The target is a DUF2564 family protein from Bacillaceae.

Target sequence: MTRPSEERYGYNELKQVEMAIKSAEHMVGQATRSMDEGQLQAATQALEDAKKQYYDAFSHQTGVDQAFFEFSSELIDKLSHQLDEARD

Starting antibody Fv: VH: EVQLVESGGGLVQPGGSLRLSCAASGFKIRIYPIHWVRQAPGKGLEWVAEFFHLFREKYYADSVKGRFTISADTSKNTAYLQMNSLRAEDTAVYYCARLKNKDVPPGNPNNRGYWGQGTLVTVSS VL: DIQMTQSPSSLSASVGDRVTITCRASQSIDDYLAWYQQKPGKAPKLLIYSADNLESGVPSRFSGSRSGTDFTLTISSLQPEDFATYYCQQYDETPYTFGQGTKVEIK

Folding the sequences together gives this model.
Amino acid sequence: MTRPSEERYGYNELKQVEMAIKSAEHMVGQATRSMDEGQLQAATQALEDAKKQYYDAFSHQTGVDQAFFEFSSELIDKLSHQLDEARD
Amino acid sequence: EVQLVESGGGLVQPGGSLRLSCAASGFKIRIYPIHWVRQAPGKGLEWVAEFFHLFREKYYADSVKGRFTISADTSKNTAYLQMNSLRAEDTAVYYCARLKNKDVPPGNPNNRGYWGQGTLVTVSS
Amino acid sequence: DIQMTQSPSSLSASVGDRVTITCRASQSIDDYLAWYQQKPGKAPKLLIYSADNLESGVPSRFSGSRSGTDFTLTISSLQPEDFATYYCQQYDETPYTFGQGTKVEIK
């Protein structure tokens, strides 16, 4: 069930973070399969944008979504590791 | 309850090496930057290093660059300070800490700081 | 690196005195300045953050202020438990430098 204004503010911000991570995941997957330097650069930028959105959302919340942020940080860490290995 | 526990201090000769550990509980070091701060006996506080694992960012004081390496094992929720080429002036109590962050609004619960108890490193012949 | 020049290095005061400690930053740090209290054998304890915000649980006799790059910690009425060493720290940019400390002794 959706409460109009409260869920809309919190949901939208968390949804934006979720979408940014999914976009970065897709781009990292493509880049690591192709090993194309242009795609690796784009995936790196998308992941950095997702990290920034993640941290901005994290800095605004008051602790009610801790599981989301912990899980999302794990996903970000895995993607970071994949890019680190690819650019090594 | 948030806790930071340092370990690995001890007596070491000049030129030697030592690795300090900072075990964190009650928060994830993947998300929060971890700092090392030291204090020589009878002296002031000196910031040593920071690892912001989320962004893969590491920063060091000039006094330790090239000799100290900060790292983390997020699966153990533990940060490390590898200290090489130790000198007498590195003798200090070493604290790990989660500090106030300028990028998080003041008063936000996620911007609370915590300090460990410290671990003593003595560099002496 | 941002240099934090703290003064005085030490002071002696009586219970009830107003005590003022200053720090000067070598460049603008906005209000990203913290004040810590440290008692012997203990980790530092945060008193003030963002130049003038009192940390939760800290007595109201502690206050902070800023004028440009000059920062002040004030203890309005010194108490016996305020015997300690005080440090400022900037957290605007790495390295997050501390002032050299001010030892406050109770007469």

All structures here are modeled, and every effect on binding is a computed estimate that has not been tested in the laboratory.

## Variant 1: F55D/N101P

The heavy-chain swaps F55D/N101P (numbered sequentially along the chain) are expected to reduce affinity sharply, so the starting design remains the running best. Originally, F55 packs against target K51, K52 and Y55, while N101 hydrogen-bonds to that same tyrosine. With both replaced, no reliable binding pose emerges. Aspartate lacks a broad packing surface and proline lacks a hydrogen-bonding side chain, so either could be responsible.

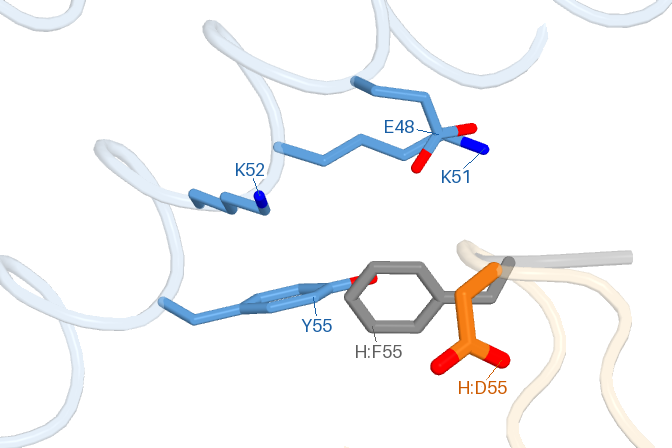
Heavy-chain F55D is shown with the old side chain in gray, the new one in orange, and target E48, K51, K52 and Y55 in blue. Here and below, any dashes link polar atoms that lie close in one sampled model; the description keeps to bonds found in a majority of the models.

## Variant 2: V104I

Heavy-chain V104I outperforms the starting design in silico and becomes the running best. Valine rests against target Y55 and S59, whereas isoleucine keeps only S59. Elsewhere, heavy-chain framework residue T74 gains a hydrogen bond to target D77, and heavy-chain N110 loses one to the backbone of target F58. This exchange offers no clear explanation for the gain.

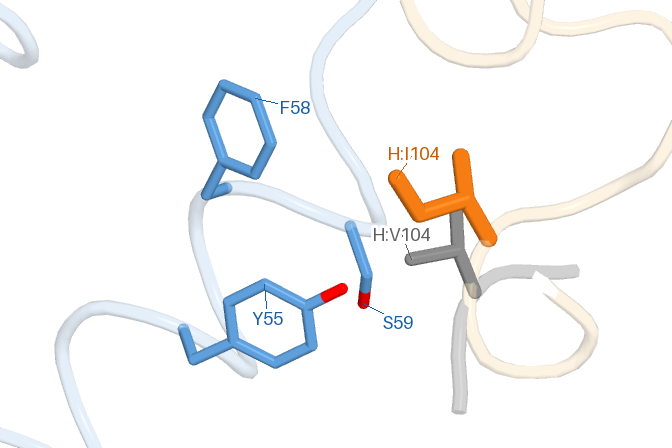
Heavy-chain V104I is shown beside target Y55, F58 and S59.

## Variant 3: R30Y

With heavy-chain R30Y, predicted affinity is about the same, and the swap is not kept. In CDR-H1, arginine lies against target S73 and E74 and forms a salt bridge with D77. Tyrosine instead packs against S73, I76 and D77, while heavy-chain D103 meets target Y55. The new packing may offset the lost charge pair.

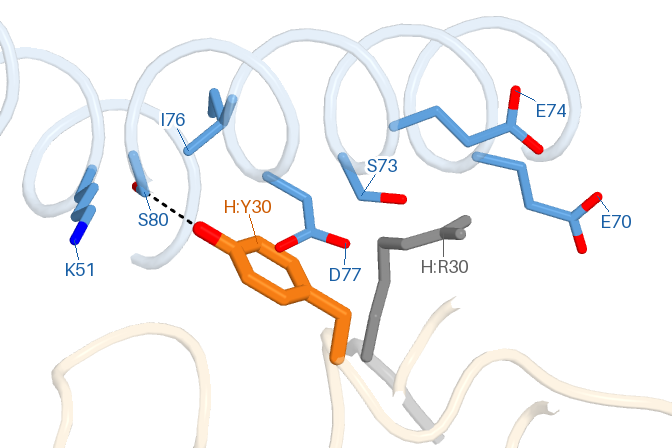
Heavy-chain R30Y appears with target S73, E74, I76 and D77.

## Variant 4: R56Q

Heavy-chain R56Q underperforms in silico and is dropped. This CDR-H2 arginine forms a salt bridge with target D77, but glutamine finds no lasting partner. Removing a positive charge beside an acidic surface plausibly explains the cost in this design, even though heavy-chain D103 again picks up target Y55.

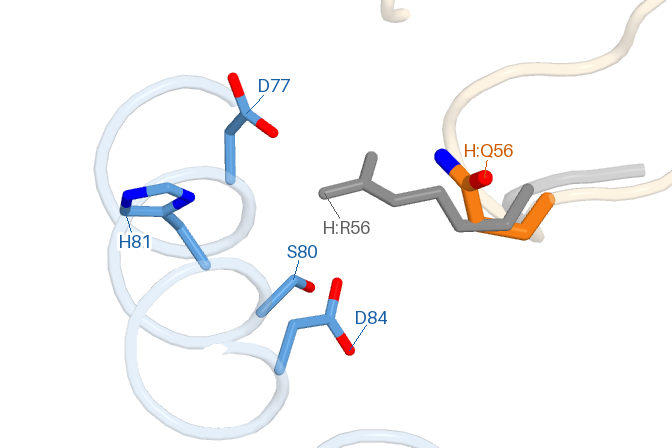
Heavy-chain R56Q is drawn near target D77, S80, H81 and D84.

## Variant 5: I31S/P105S

The heavy-chain pair I31S/P105S is expected to enhance affinity, and both swaps join V104I in the running best. In CDR-H1, I31 packs against target F58, E70 and S73. The smaller serine retains F58 and adds a hydrogen bond to target Y54. In CDR-H3, position 105 only grazes target S59 before and after, while nearby heavy-chain D103 settles against target Y55. The new hydrogen bond is an attractive explanation, but neither swap is tested alone.

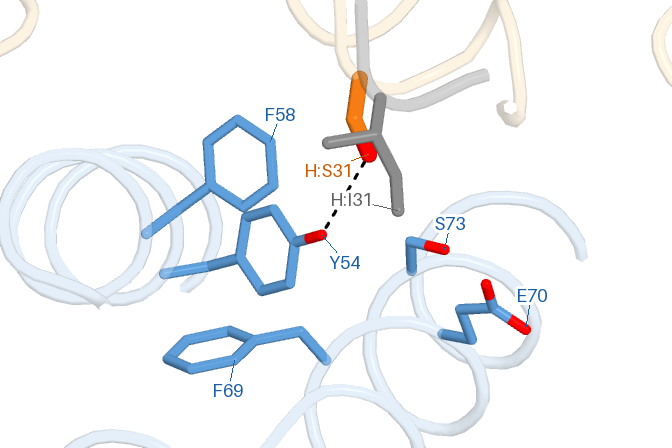
Heavy-chain I31S is shown among target Y54, F58, E70 and S73.

## Variant 6: F52I

Heavy-chain F52I is expected to reduce affinity, so phenylalanine stays. Its ring, in CDR-H2, lies against target Y55, whereas isoleucine makes no consistent target contact. A new hydrogen bond between heavy-chain H53 and target D77 does not rescue the variant. The cost could come from the lost ring contact or from fitting a beta-branched side chain into this loop.

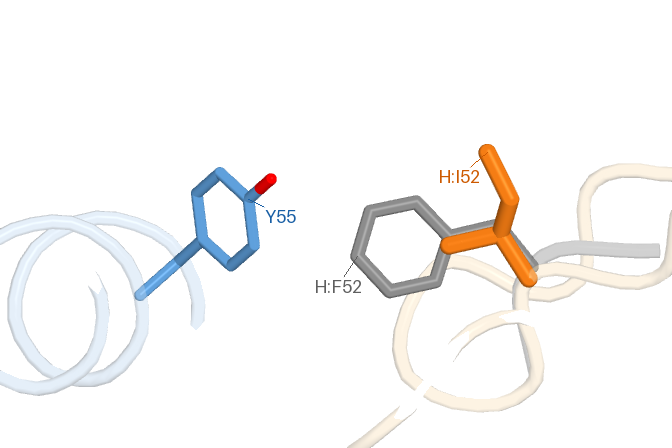
Heavy-chain F52I appears next to target Y55.

## Variant 7: F55D/P109G

In silico, heavy-chain F55D/P109G underperforms by a wide margin and is discarded. F55 normally covers target K51, K52 and Y55, while P109 only brushes target Q61. The variant cannot be placed confidently on the target. Both variants containing F55D share this fate, which implicates that swap without isolating it. Nearby lysines do not necessarily call for an acid: their long hydrocarbon stems also make a good packing surface for a ring.

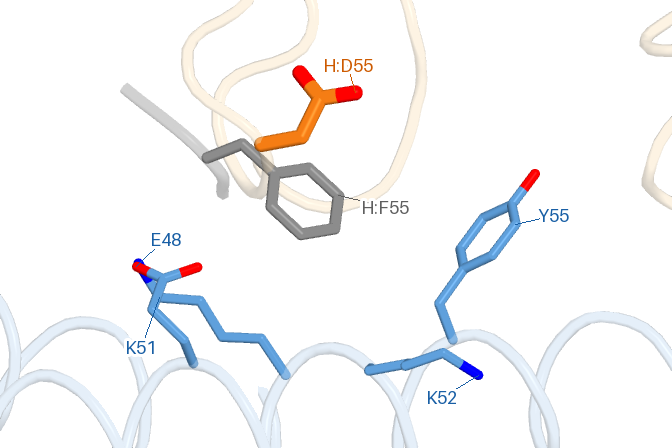
Heavy-chain F55D is drawn with target E48, K51, K52 and Y55.

## Variant 8: N108D

Heavy-chain N108D is expected to reduce affinity and is not carried forward. The CDR-H3 asparagine hydrogen-bonds to the backbone of target S59 and Q61, while aspartate makes only glancing contact with them. The two side chains are similar in shape, but aspartate cannot donate a hydrogen bond, and its charge is probably unwelcome near backbone carbonyl oxygens.

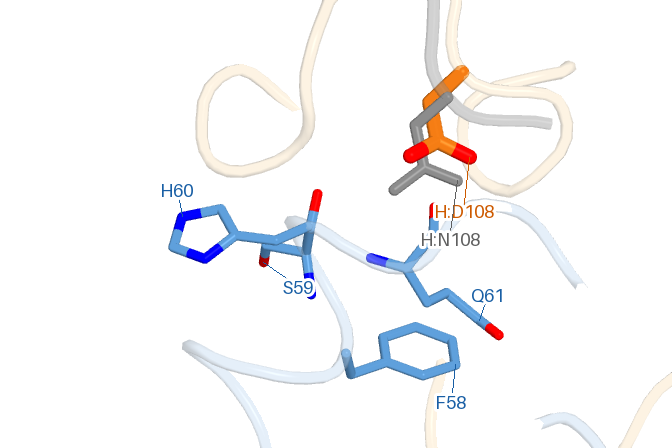
Heavy-chain N108D is shown along target F58, S59, H60 and Q61.

## Variant 9: R30N

Heavy-chain R30N outperforms the running best in silico and takes its place. In the preceding design, arginine hydrogen-bonds to target S73 and packs against S73 and E74. Asparagine stays against S73 and bonds to its backbone. Meanwhile, heavy-chain K28 gains a salt bridge with target E74, and heavy-chain H53 a hydrogen bond to target D77. The shorter side chain may help by leaving its neighbors room to reach these acids.

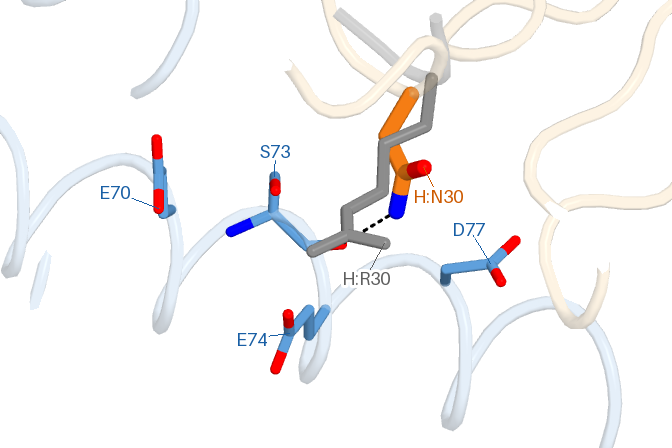
Heavy-chain R30N appears with target E70, S73, E74 and D77.

## Variant 10: P33R/D103E

Together, heavy-chain P33R/D103E are expected to enhance affinity, and both enter the running best. P33 has no stable target contact, and the arginine replacing it only just reaches target Y55. At position 103, either acid packs against Y55 and hydrogen-bonds to it. Glutamate's extra reach or the removal of a rigid proline might ease the fit, but the contacts change too little to explain the result or assign credit.

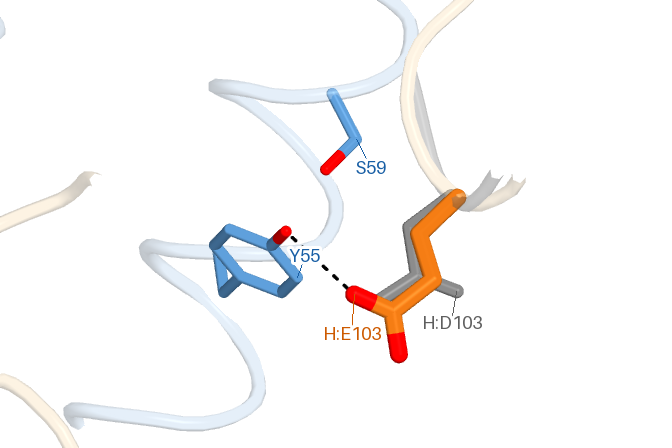
Heavy-chain D103E is drawn beside target Y55 and S59.

## Variant 11: N30Y/N101M

Heavy-chain N30Y/N101M underperforms severely in silico, so both asparagines stay. Tyrosine gives up the bond to the target S73 backbone, packing against S73, I76 and D77 and bonding to S80 instead. Methionine replaces the hydrogen bond to target Y55 with packing alone. Hydrogen bonds from heavy-chain H53 to target D77 and between the backbones of heavy-chain S105 and target S59 also disappear. Added bulk seems a poor substitute for these polar contacts, though the share of each swap is unknown.

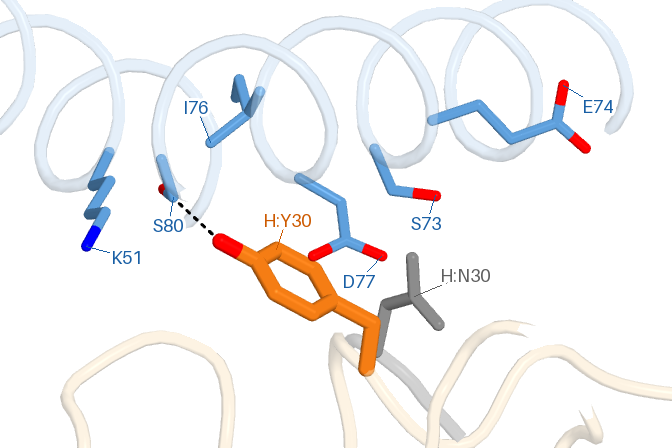
Heavy-chain N30Y is shown with target S73, I76, D77 and S80.

## Variant 12: Y32Q/N110T

Predicted affinity holds roughly steady with heavy-chain Y32Q/N110T, and the running best is unchanged. Y32 packs against target F58, which glutamine merely skims. Threonine at 110 preserves packing with F58 but lacks asparagine's hydrogen bond to target Q66. Heavy-chain N108 gains packing against target Q61, so either this compensates or the lost contacts contribute little.

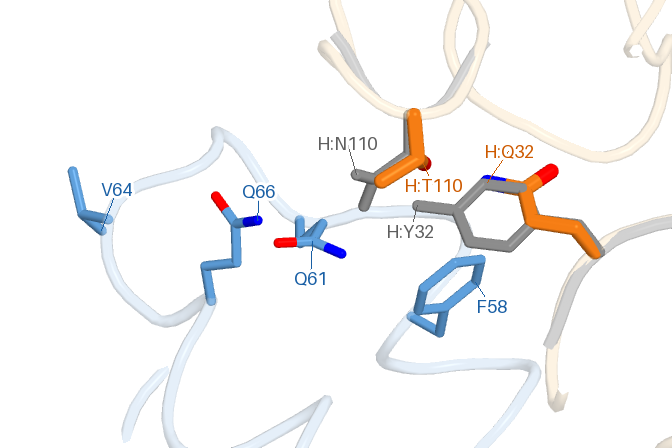
Heavy-chain Y32Q/N110T appears with target F58, Q61, V64 and Q66.

## Variant 13: F52Y/R56P

Heavy-chain F52Y/R56P is expected to reduce affinity greatly and is set aside. Tyrosine maintains the packing of position 52 against target Y55. R56, now paired with target D84, gives way to a proline with no persistent contact. Beyond removing that salt bridge, proline restricts the backbone and may distort CDR-H2, although a cost from tyrosine's added hydroxyl cannot be excluded.

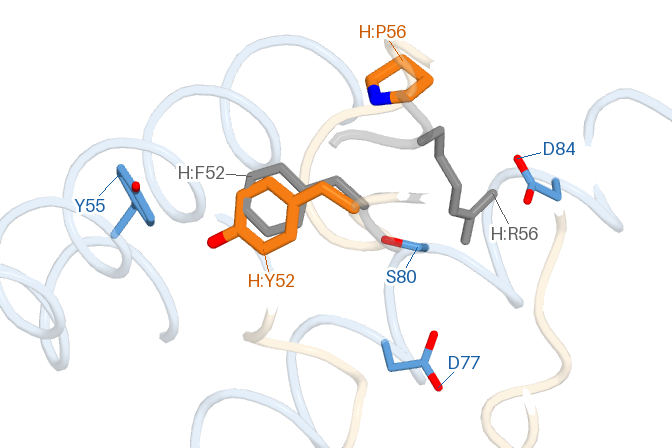
Heavy-chain F52Y/R56P is drawn with target Y55, D77, S80 and D84.

## Variant 14: N108W

Heavy-chain N108W performs on a par with the running best in silico and is not adopted. By now, N108 makes only faint contact with target F58, S59 and Q61. Tryptophan packs against target T62, while heavy-chain N110 trades its hydrogen bond to target Q66 for packing against Q61. There appears to be room for a large ring here, but no net reward.

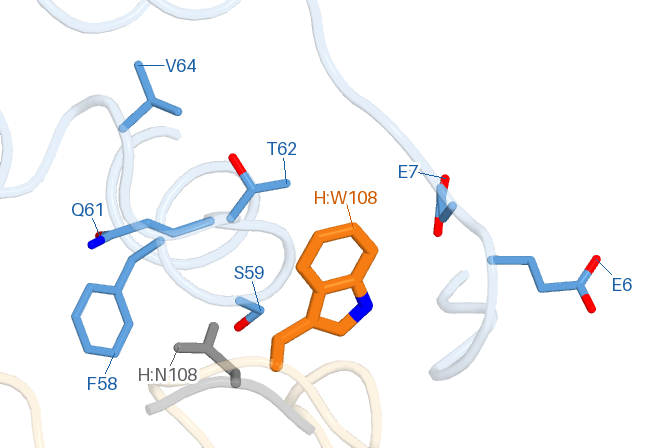
Heavy-chain N108W is shown near target F58, S59, Q61 and T62.

## Variant 15: E103D

The heavy-chain reversion E103D leaves expected affinity essentially unchanged, and E103 is retained. Both acids hydrogen-bond to target Y55 and pack against it, so their length seems unimportant. Because heavy-chain R33 remains in place, this hints that P33R matters more to the gain in variant 10, despite its marginal contact.

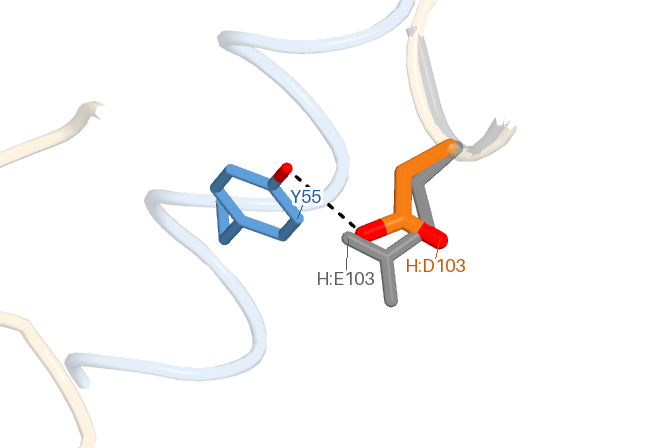
Heavy-chain E103D appears beside target Y55.

## Variant 16: R56A/N108T

Heavy-chain R56A/N108T roughly ties with the running best in silico, and neither swap is kept. Alanine loses the salt bridge to target D84. Threonine, like the asparagine before it, scarcely reaches target Q61, and heavy-chain N110 loses its bond to target Q66. Unless threonine compensates in some unseen way, the D84 bridge is dispensable, so its loss alone is unlikely to explain variant 13. The penalty for R56Q arises in an earlier design, where arginine pairs with target D77.

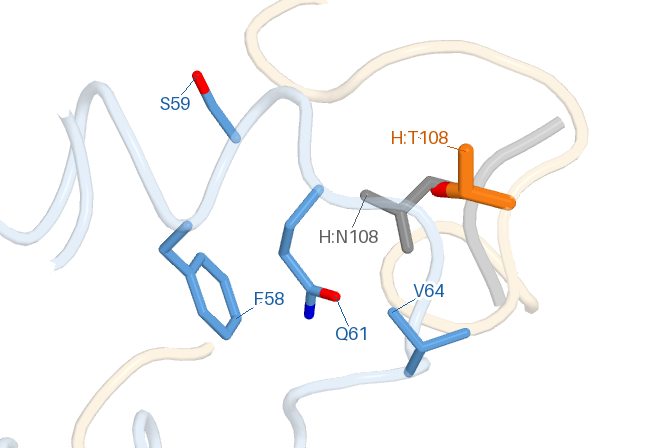
Heavy-chain N108T is drawn with target F58, S59, Q61 and V64.

## Variant 17: N30R/E103Y

The heavy-chain combination N30R/E103Y is expected to reduce affinity and is rejected. Arginine replaces asparagine's backbone bond with hydrogen bonds to target S73 and the E70 backbone, and packs against S73, E74 and D77. However, heavy-chain K28 and H53 lose their links to target E74 and D77. Tyrosine at 103 still packs against target Y55, joined by heavy-chain I104, but no longer hydrogen-bonds to it. The pattern mirrors variant 9 and suggests that arginine displaces useful neighbors, though E103Y may also contribute.

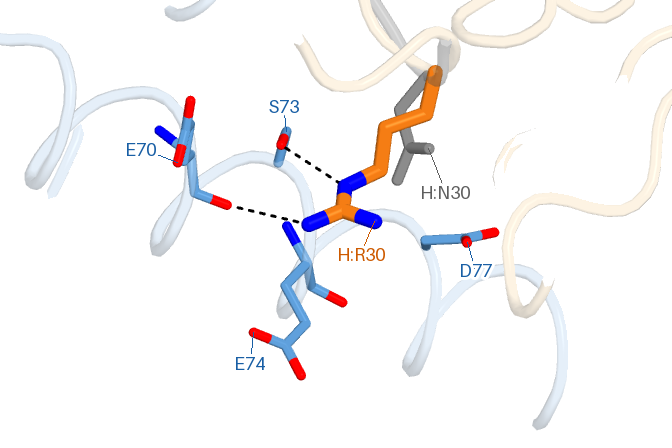
Heavy-chain N30R is shown with target E70, S73, E74 and D77.

## Variant 18: F52G

Heavy-chain F52G makes little difference to predicted affinity, and F52 remains. Glycine loses the packing against target Y55, just as isoleucine does in variant 6, yet carries no evident penalty. That earlier cost may therefore reflect isoleucine's shape, or the swaps adopted since may make the ring less important. The contacts do not settle the question.

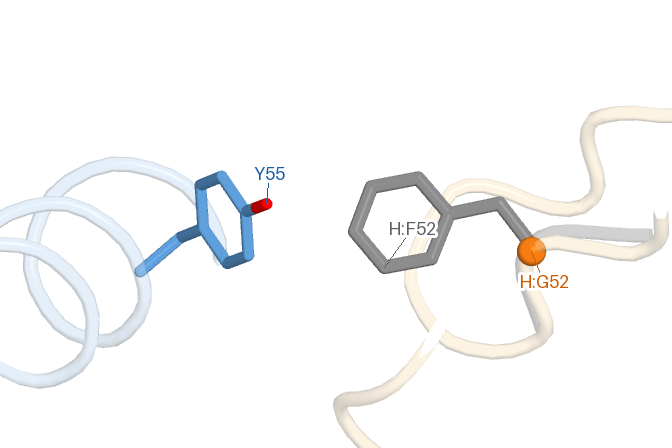
Heavy-chain F52G appears next to target Y55.

## What this target wants from a binder

The overall best design is variant 10, which carries heavy-chain R30N/I31S/P33R/D103E/V104I/P105S. It far outperforms the starting design in silico, and its interface is modeled with confidence.

Final sequences: VH: EVQLVESGGGLVQPGGSLRLSCAASGFKINSYRIHWVRQAPGKGLEWVAEFFHLFREKYYADSVKGRFTISADTSKNTAYLQMNSLRAEDTAVYYCARLKNKEISPGNPNNRGYWGQGTLVTVSS VL: DIQMTQSPSSLSASVGDRVTITCRASQSIDDYLAWYQQKPGKAPKLLIYSADNLESGVPSRFSGSRSGTDFTLTISSLQPEDFATYYCQQYDETPYTFGQGTKVEIK

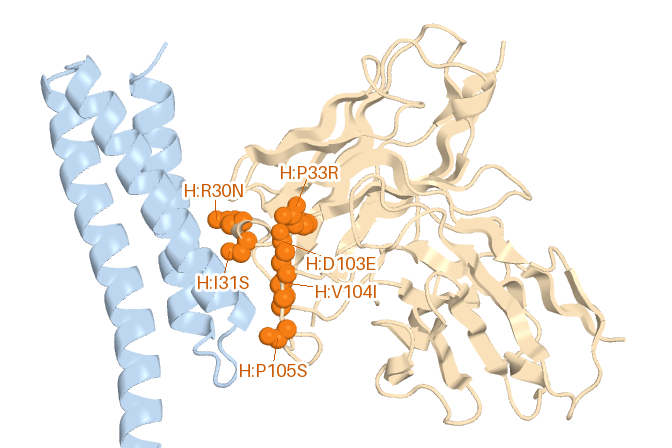
The whole final complex shows the target in pale blue and the binder in pale orange, with side chains that differ from the start as orange spheres.

The modeled interface rests on heavy-chain residues, with no light-chain contacts. Around target Y55, the predictions favor hydrophobic packing combined with hydrogen bonds. Heavy-chain L54 and an aromatic F55 cover this tyrosine and the neighboring K51, while heavy-chain N101 and either acid at 103 supply the bonds. Arginine at heavy-chain 33 also appears helpful, for reasons the contacts leave open.

Small polar residues are favored at heavy-chain 30 and 31, where asparagine bonds to the target S73 backbone and serine to target Y54. This arrangement accommodates a positive heavy-chain K28 at target E74, and hydrogen bonds from heavy-chain H53 and T74 to target D77. At target S59, the favored design uses heavy-chain I104 for packing and S105 for bonds to the backbone.

Heavy-chain positions 32, 52, 56, 108 and 110 tolerate some substitutions, but within limits. The predictions argue against isoleucine at 52, aspartate at 108 and glutamine at 56 in the designs where they are tried. On the less direct evidence of paired swaps, they also disfavor aspartate at 55, proline at 56 or 101, a return to bulky residues at 30, and trading the hydrogen bonds to target Y55 for packing alone.